Nanobody substitutions against a MarR family regulator

The target is a MarR family winged helix-turn-helix transcriptional regulator from Pseudomonadota, possibly a single domain of it: MAEHIADPEADRTLTLAGDLRVALGAVIRRLRDQANPGDLTWSQKSVLSRIEREGPATISALARAEGVRPQSMGATVSGLETAGWLHGAPDPNDGRQTVLSLTPACVDMIRA

The starting binder is a nanobody (VHH): EVQLVESGGGLVQAGGSLRLSCVASGITSLSDYNAWYRQPPGNERDWVATIYRDNTYYADSVKGRFTVSRDNAKNTLYLQMNSLEPEDTATYYCWDYRYSIWGQGTLVTVSS

Folding the sequences together gives this model.
Amino acid sequence: MAEHIADPEADRTLTLAGDLRVALGAVIRRLRDQANPGDLTWSQKSVLSRIEREGPATISALARAEGVRPQSMGATVSGLETAGWLHGAPDPNDGRQTVLSLTPACVDMIRA
Amino acid sequence: EVQLVESGGGLVQAGGSLRLSCVASGITSLSDYNAWYRQPPGNERDWVATIYRDNTYYADSVKGRFTVSRDNAKNTLYLQMNSLEPEDTATYYCWDYRYSIWGQGTLVTVSS
């Protein structure tokens, strides 16, 4: 009765909850470090700046322009899309490719 | 000052067509980079179509039915909407990259 409900030191449920909280915090911190909107990575800033100057672009074109592999650019773009700074559409000339554009929110952020 | 004014909305039966216009005033011309967004009742604004120079891009839900175009001589952005469905019911907004401004919107209602 009392040992698994009111035991503050050895309650297995409280220990598991604490462990989960710590583990989730570590995951969230790592994701934040990769895609922090206030501290965008150099790669993210470079991508946004390029699209702003040159217009919508495919992941492969961005990777080539930035001197990185397409897999690396895909990760960078995915973070920007998740944050709401980019949106993608199929390339009308090659539906296997995605063309990335700035969102209006991103344009407002860059110019602030 | 600088304003975008949408027009051409209205009530139309499913399967019908409408042509929306967005006229820019207070500027010499629209930029090379314009978009249409729509806001269904009770929902957030969704991207519809983008025009950048000679390239056009469409959301999957409208591809093949909608066409975005620009007439630089008339300083006007257009959205031709064919094969309209009730799910296309929304207030439609135009957006211009250079000034990062929105129009007031024009309501499109598609009845079944």

The target site spans helices (E54, P104, V107, D108, R111), strands (H87, A89, P90, V99, S101, L102) and loops (G55, P56, P92, T103). Numbering is sequential along each chain and follows no antibody scheme. Every substitution is in the binder, and each round is compared with the baseline, the best design so far. All structures and outcomes here are a model's predictions, plausible but untested by experiment.

1. What follows from Y to L at position 97 and Y to T at position 99, both in CDR3? The pair is superior by the score and becomes the baseline. L97 loses tyrosine's hydrogen bond to the backbone of target E52, but still packs against target V107 and bonds through its own backbone to target R111. Position 99 only grazes R111 either way, and binder Y33 gains contact with target G55. Leucine may be enough for the nonpolar V107, though neither substitution can be credited alone.

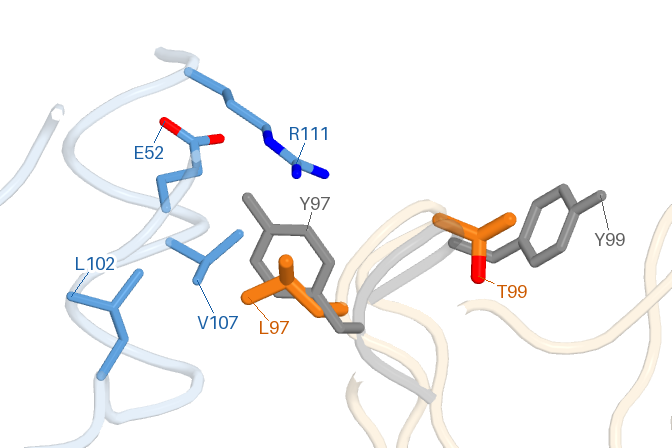
Y to L at position 97 and Y to T at position 99, with old side chains gray, new ones orange, and target E52, V107 and R111 blue. The close-ups each come from a single predicted structure, whose polar contacts are dashed; a bond that most other predictions lack is treated as absent in the text.

2. How does Y to P at position 33, in CDR1, fare? It is expected to hurt greatly. Y33 lies against target G55 and P56 and hydrogen-bonds to the backbone of target L102, whereas the variant cannot be placed reliably. Proline cannot donate that bond and may also distort the binder's backbone.

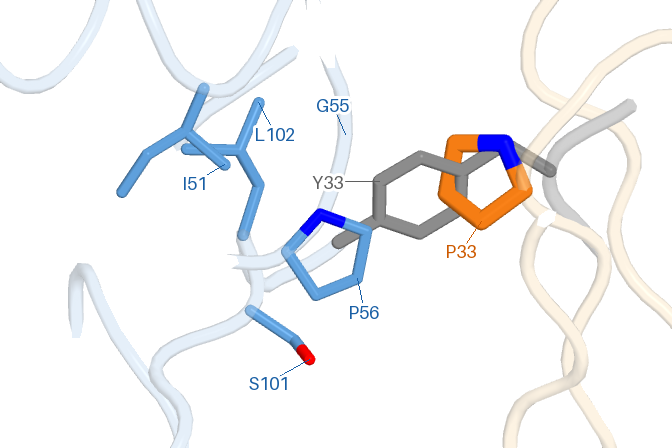
Y to P at position 33, overlaid on the earlier pose beside target G55, P56 and L102.

3. What about Y to M at position 33 with W to F at position 95, in CDR3? This design is far inferior by the score. M33 merely brushes target I51, E52 and G55, giving up tyrosine's packing and bond, while F95 keeps tryptophan's contacts with target P104 and V107. Binder L97 gains packing on target L102 but loses its bond to target R111, and binder R98 gains a bond to the backbone of target E52. The cost could come from either substitution.

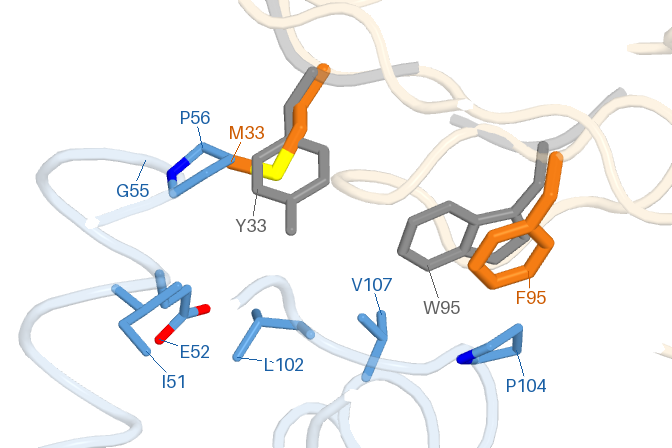
Y to M at position 33 and W to F at position 95, with target G55, P56, P104 and V107.

4. What happens when Y to F at position 52, in CDR2, accompanies W to F at position 95? Together they are expected to hurt badly, and no dependable pose emerges. F52 lacks the hydroxyl that probably links Y52 to the backbone of target E54, and F95 offers target P104 and V107 a smaller ring. Either loss may matter.

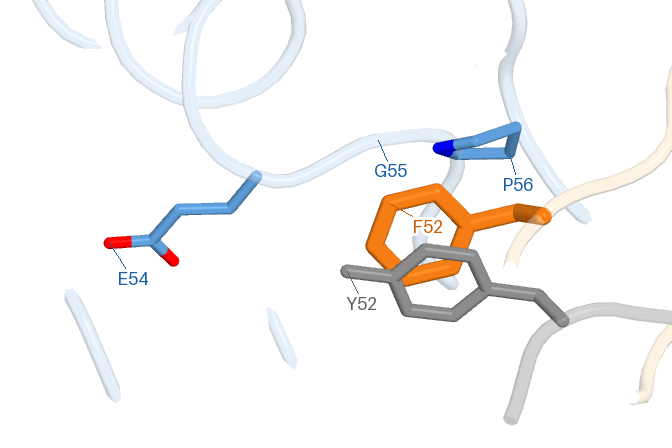
Y to F at position 52, with target E54, G55 and P56.

5. How do T to W at position 56 and Y to T at position 57, both in CDR2, compare with the baseline? They are about level by the score and are not kept. Position 56 only skims target P92, whichever side chain it has. T57 retains packing on target V99 but loses target P56 and P92, suggesting that a ring is dispensable here.

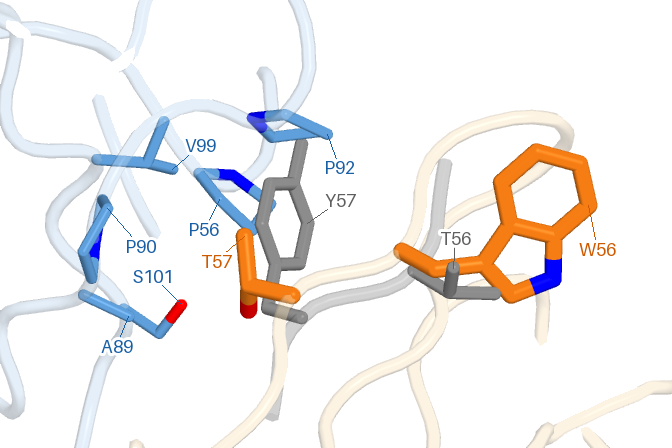
T to W at position 56 and Y to T at position 57, near target P56, P92 and V99.

6. What is the effect of Y to L at position 33 with T to E at position 99? By the score, the result is far inferior. The binder shifts, so L33 meets target A83 and W85 instead of tyrosine's partners, and binder Y52 stops packing on target E54. E99 loses threonine's faint contact with target R111. The contacts do not reveal which substitution drives the move.

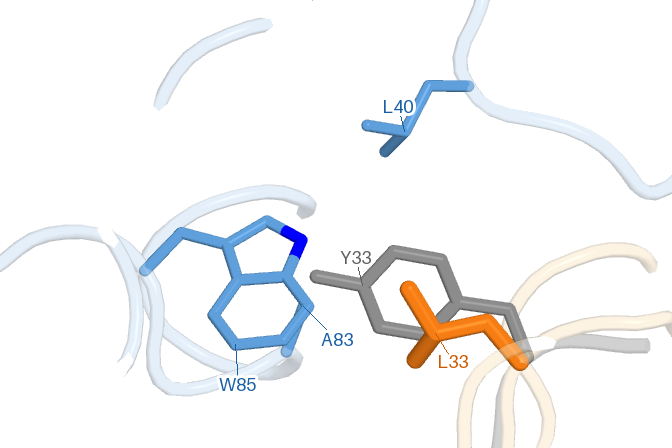
Y to L at position 33, with the old binder overlaid on the new pose near target L40, A83 and W85.

7. Where do Y to S at position 33 and Y to R at position 57 lead? They are expected to hurt severely, leaving the binder's placement uncertain. Both tyrosines pack on target P56 in the baseline. Serine may be too small to replace one, and arginine may bring an unwelcome charge toward target P92 and V99.

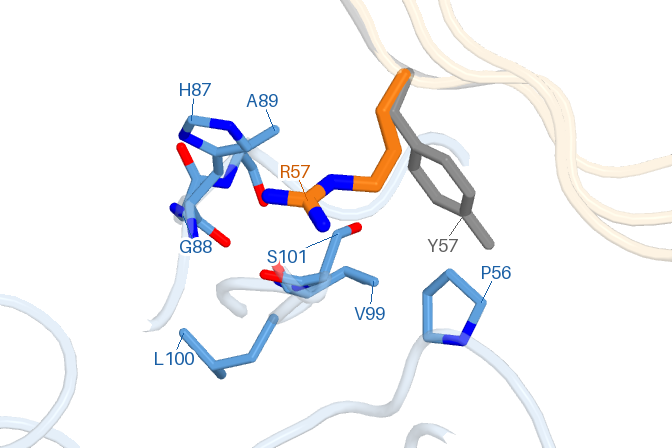
Y to R at position 57, overlaid on the earlier pose beside target P56, A89 and V99.

8. What does T to Q at position 50, in CDR2, do? It is expected to help and is carried forward. Threonine hardly reaches target S101, while the longer glutamine hydrogen-bonds to it, a likely source of the gain. Binder Y33 also moves its bond from target L102 to S101 and leaves target G55, and binder Y37 loses its bond to target H87.

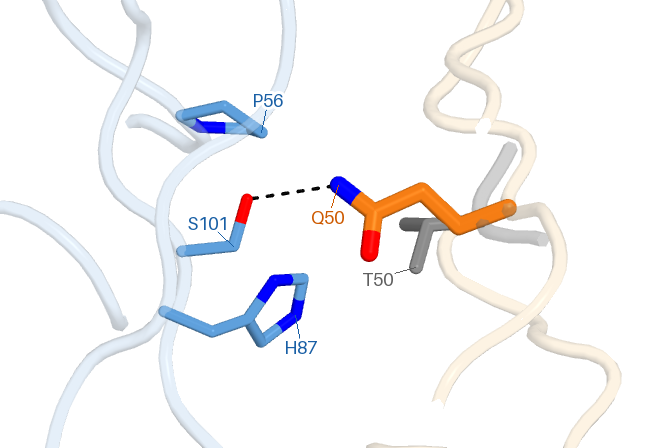
T to Q at position 50, with target P56, H87 and S101.

9. How does the design respond to Y to F at position 33 and L to G at position 97? It comes out inferior by the score. F33 loses the bond to target S101 and the packing on target P56. G97 scarcely meets target V107 and no longer bonds to target R111. A new bond from binder Q50 to target H87 apparently cannot compensate.

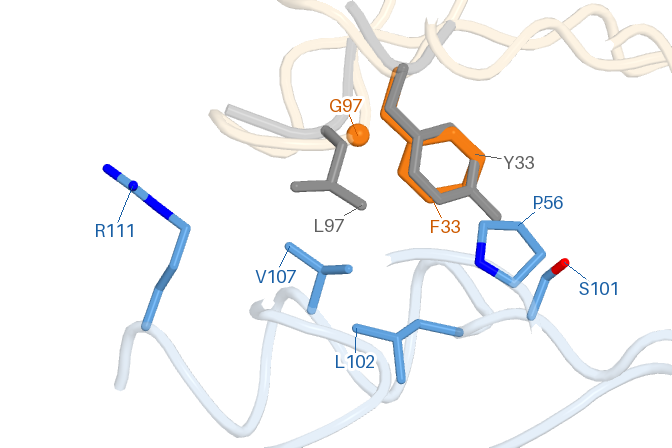
Y to F at position 33 and L to G at position 97, with target P56, S101, V107 and R111.

10. What comes of D to N at position 32, in CDR1, with Y to L at position 57? Superior by the score, this becomes the baseline. Position 32 makes no lasting target contact before or after. L57 leaves target P56 but keeps target P92 and V99, and binder Y33 loses its bond to target S101. Leucine may suit this nonpolar patch, but the contacts alone do not explain the gain.

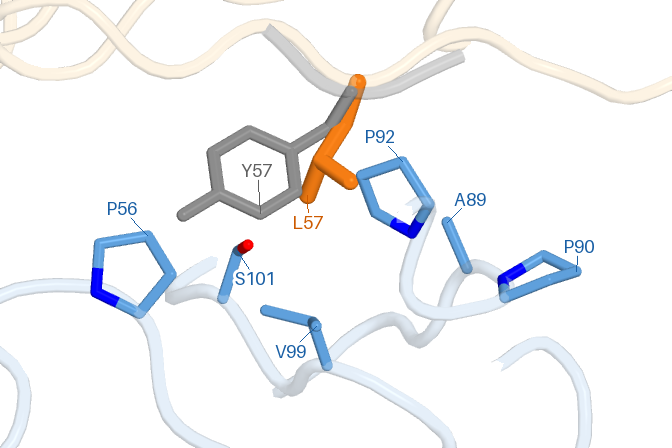
Y to L at position 57, with target P56, P92 and V99.

11. What about Y to Q at position 52 with R to Q at position 98, in CDR3? The combination is expected to hurt greatly and yields no trustworthy pose. Q52 removes the ring that lies on target G55 and P56, a plausible cost. R98 bonds to target R111 through its backbone, so the effect of replacing its side chain is harder to read.

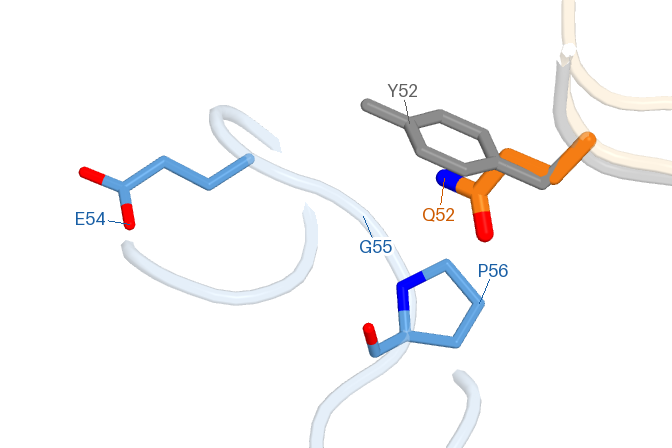
Y to Q at position 52, overlaid on the earlier pose beside target E54, G55 and P56.

12. How do Q to H at position 50 and L to Q at position 57 fare? They are far inferior by the score, and the model cannot settle on a pose. Histidine may miss the geometry of glutamine's bond to target S101, while Q57 would put a polar amide against target P92 and V99.

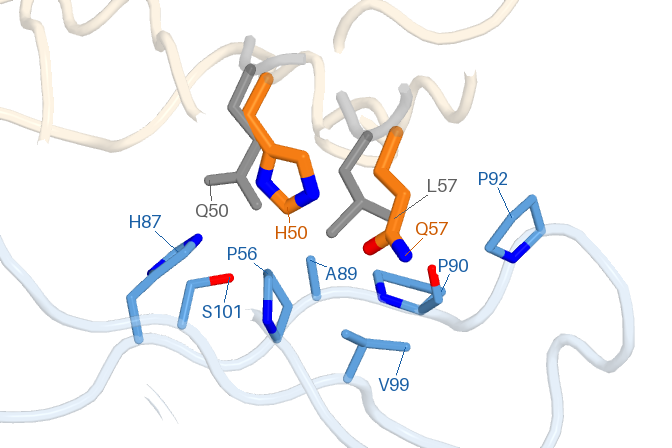
Q to H at position 50 and L to Q at position 57, with target P92, V99 and S101.

13. What follows from L to Y at position 57 and R to K at position 98? The pair is expected to hurt. Y57 regains target P56 alongside target P92 and V99, and K98 preserves the backbone bond to target R111. These contacts do not account for the decline, a reminder that touching more of the target need not improve a design.

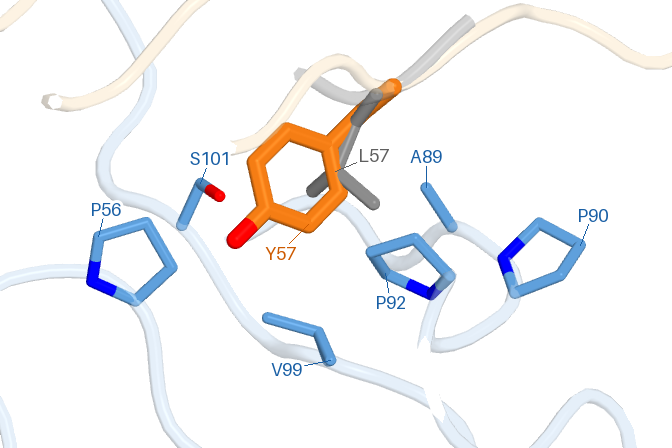
L to Y at position 57, with target P56, P92 and V99.

14. What happens with R to E at position 98 and S to Y at position 100, also in CDR3? The variant is far inferior by the score and has no reliable placement. Glutamate may be repelled by acidic target residues such as E52, and bulky tyrosine may not reproduce serine's hydrogen bond to target D108.

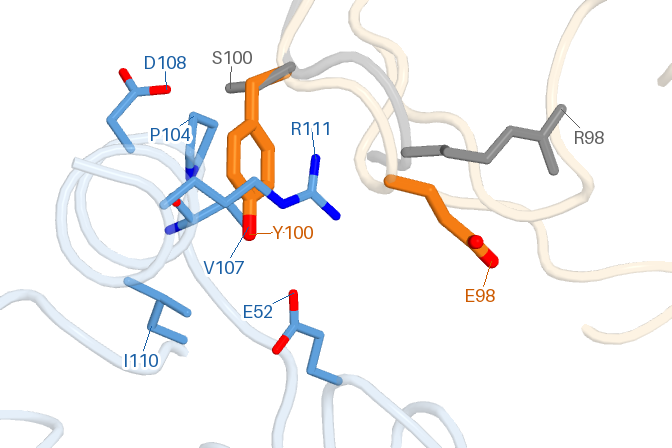
R to E at position 98 and S to Y at position 100, overlaid on the earlier pose beside target E52, D108 and R111.

15. Where do R to W at position 98 and T to L at position 99 leave the design? They are expected to hurt it badly. W98 keeps the backbone bond to target R111, and L99 loses only a glancing contact with that residue. Such small differences leave the large drop unexplained.

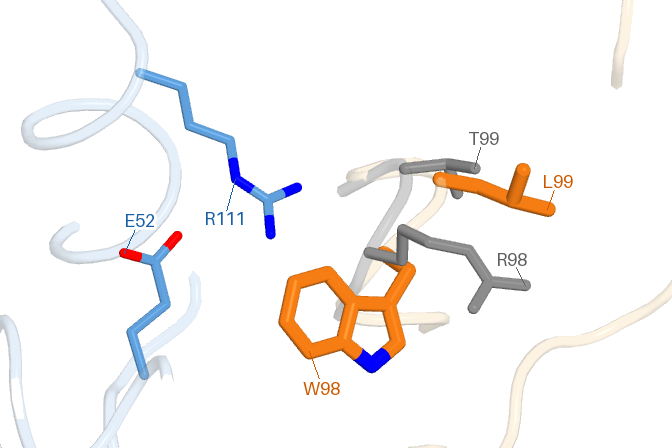
R to W at position 98 and T to L at position 99, with target E52 and R111.

16. What is the effect of Y to L at position 33 with T to L at position 56? Little difference is expected, and the baseline stays. L33 rests on target P56 as tyrosine does, and position 56 still only grazes target P92. The contrast with round 6 may reflect the different partner substitution, or the fact that Y33 no longer makes a hydrogen bond to the target in this baseline.

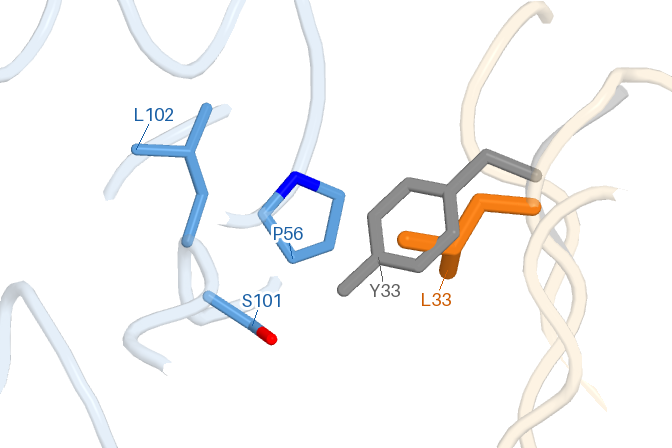
Y to L at position 33, with target P56, S101 and L102.

17. How does R to W at position 98 fare alone? By the score it is far inferior. The binder shifts, and the backbone bond to target R111 gives way to a faint touch. Tryptophan is therefore costly even without its partner from round 15, perhaps because arginine's shape or charge supports the loop's placement.

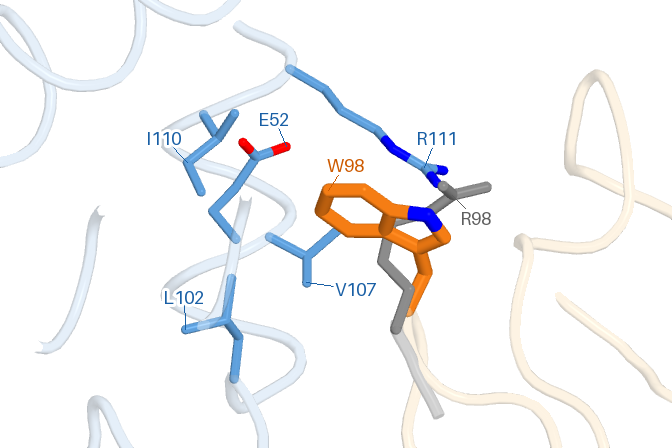
R to W at position 98, with the old binder overlaid on the new pose near target E52, V107 and R111.

The best design overall comes from round 10: EVQLVESGGGLVQAGGSLRLSCVASGITSLSNYNAWYRQPPGNERDWVAQIYRDNTLYADSVKGRFTVSRDNAKNTLYLQMNSLEPEDTATYYCWDLRTSIWGQGTLVTVSS

It carries D to N at position 32, T to Q at position 50, Y to L at positions 57 and 97, and Y to T at position 99. It is far superior to the start by the score, and its interface is predicted with confidence.

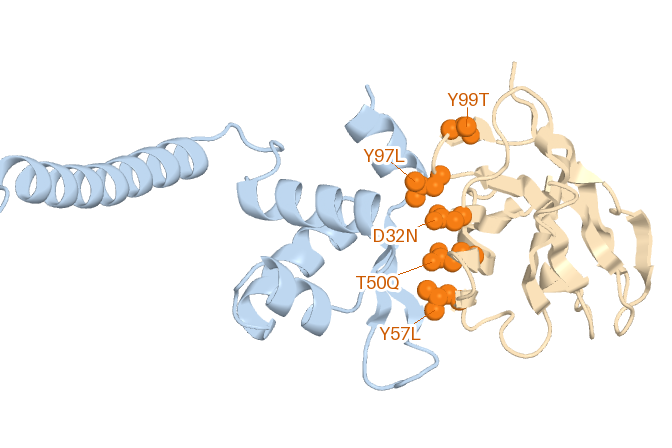
The final complex, with the target pale blue, the binder pale orange and side chains that differ from the start as orange spheres.

For this target, the predictions favor a binder that covers the exposed prolines and valines with nonpolar or aromatic side chains. Binder Y33 and Y52 cover target P56, and binder L57 covers target P92 and V99. Binder W95 and L97 meet target V107, while W95 joins framework Y37 and W102 on target P104, and framework W47 lies on target H87 and A89. The favored polar links run from binder Q50 to target S101, binder Y52 to the backbone of target E54, binder S100 to target D108, and the backbone of binder positions 97 and 98 to target R111.

Glutamine at binder position 50 is the only gain shown in isolation, and the clearest things to avoid are proline at 33 and tryptophan at 98. Paired substitutions more tentatively favor keeping Y52, W95, R98 and S100, using tyrosine or, in some settings, leucine at 33, and avoiding arginine or glutamine at 57 and glycine at 97. Position 56, at the edge of the interface, appears to tolerate larger side chains.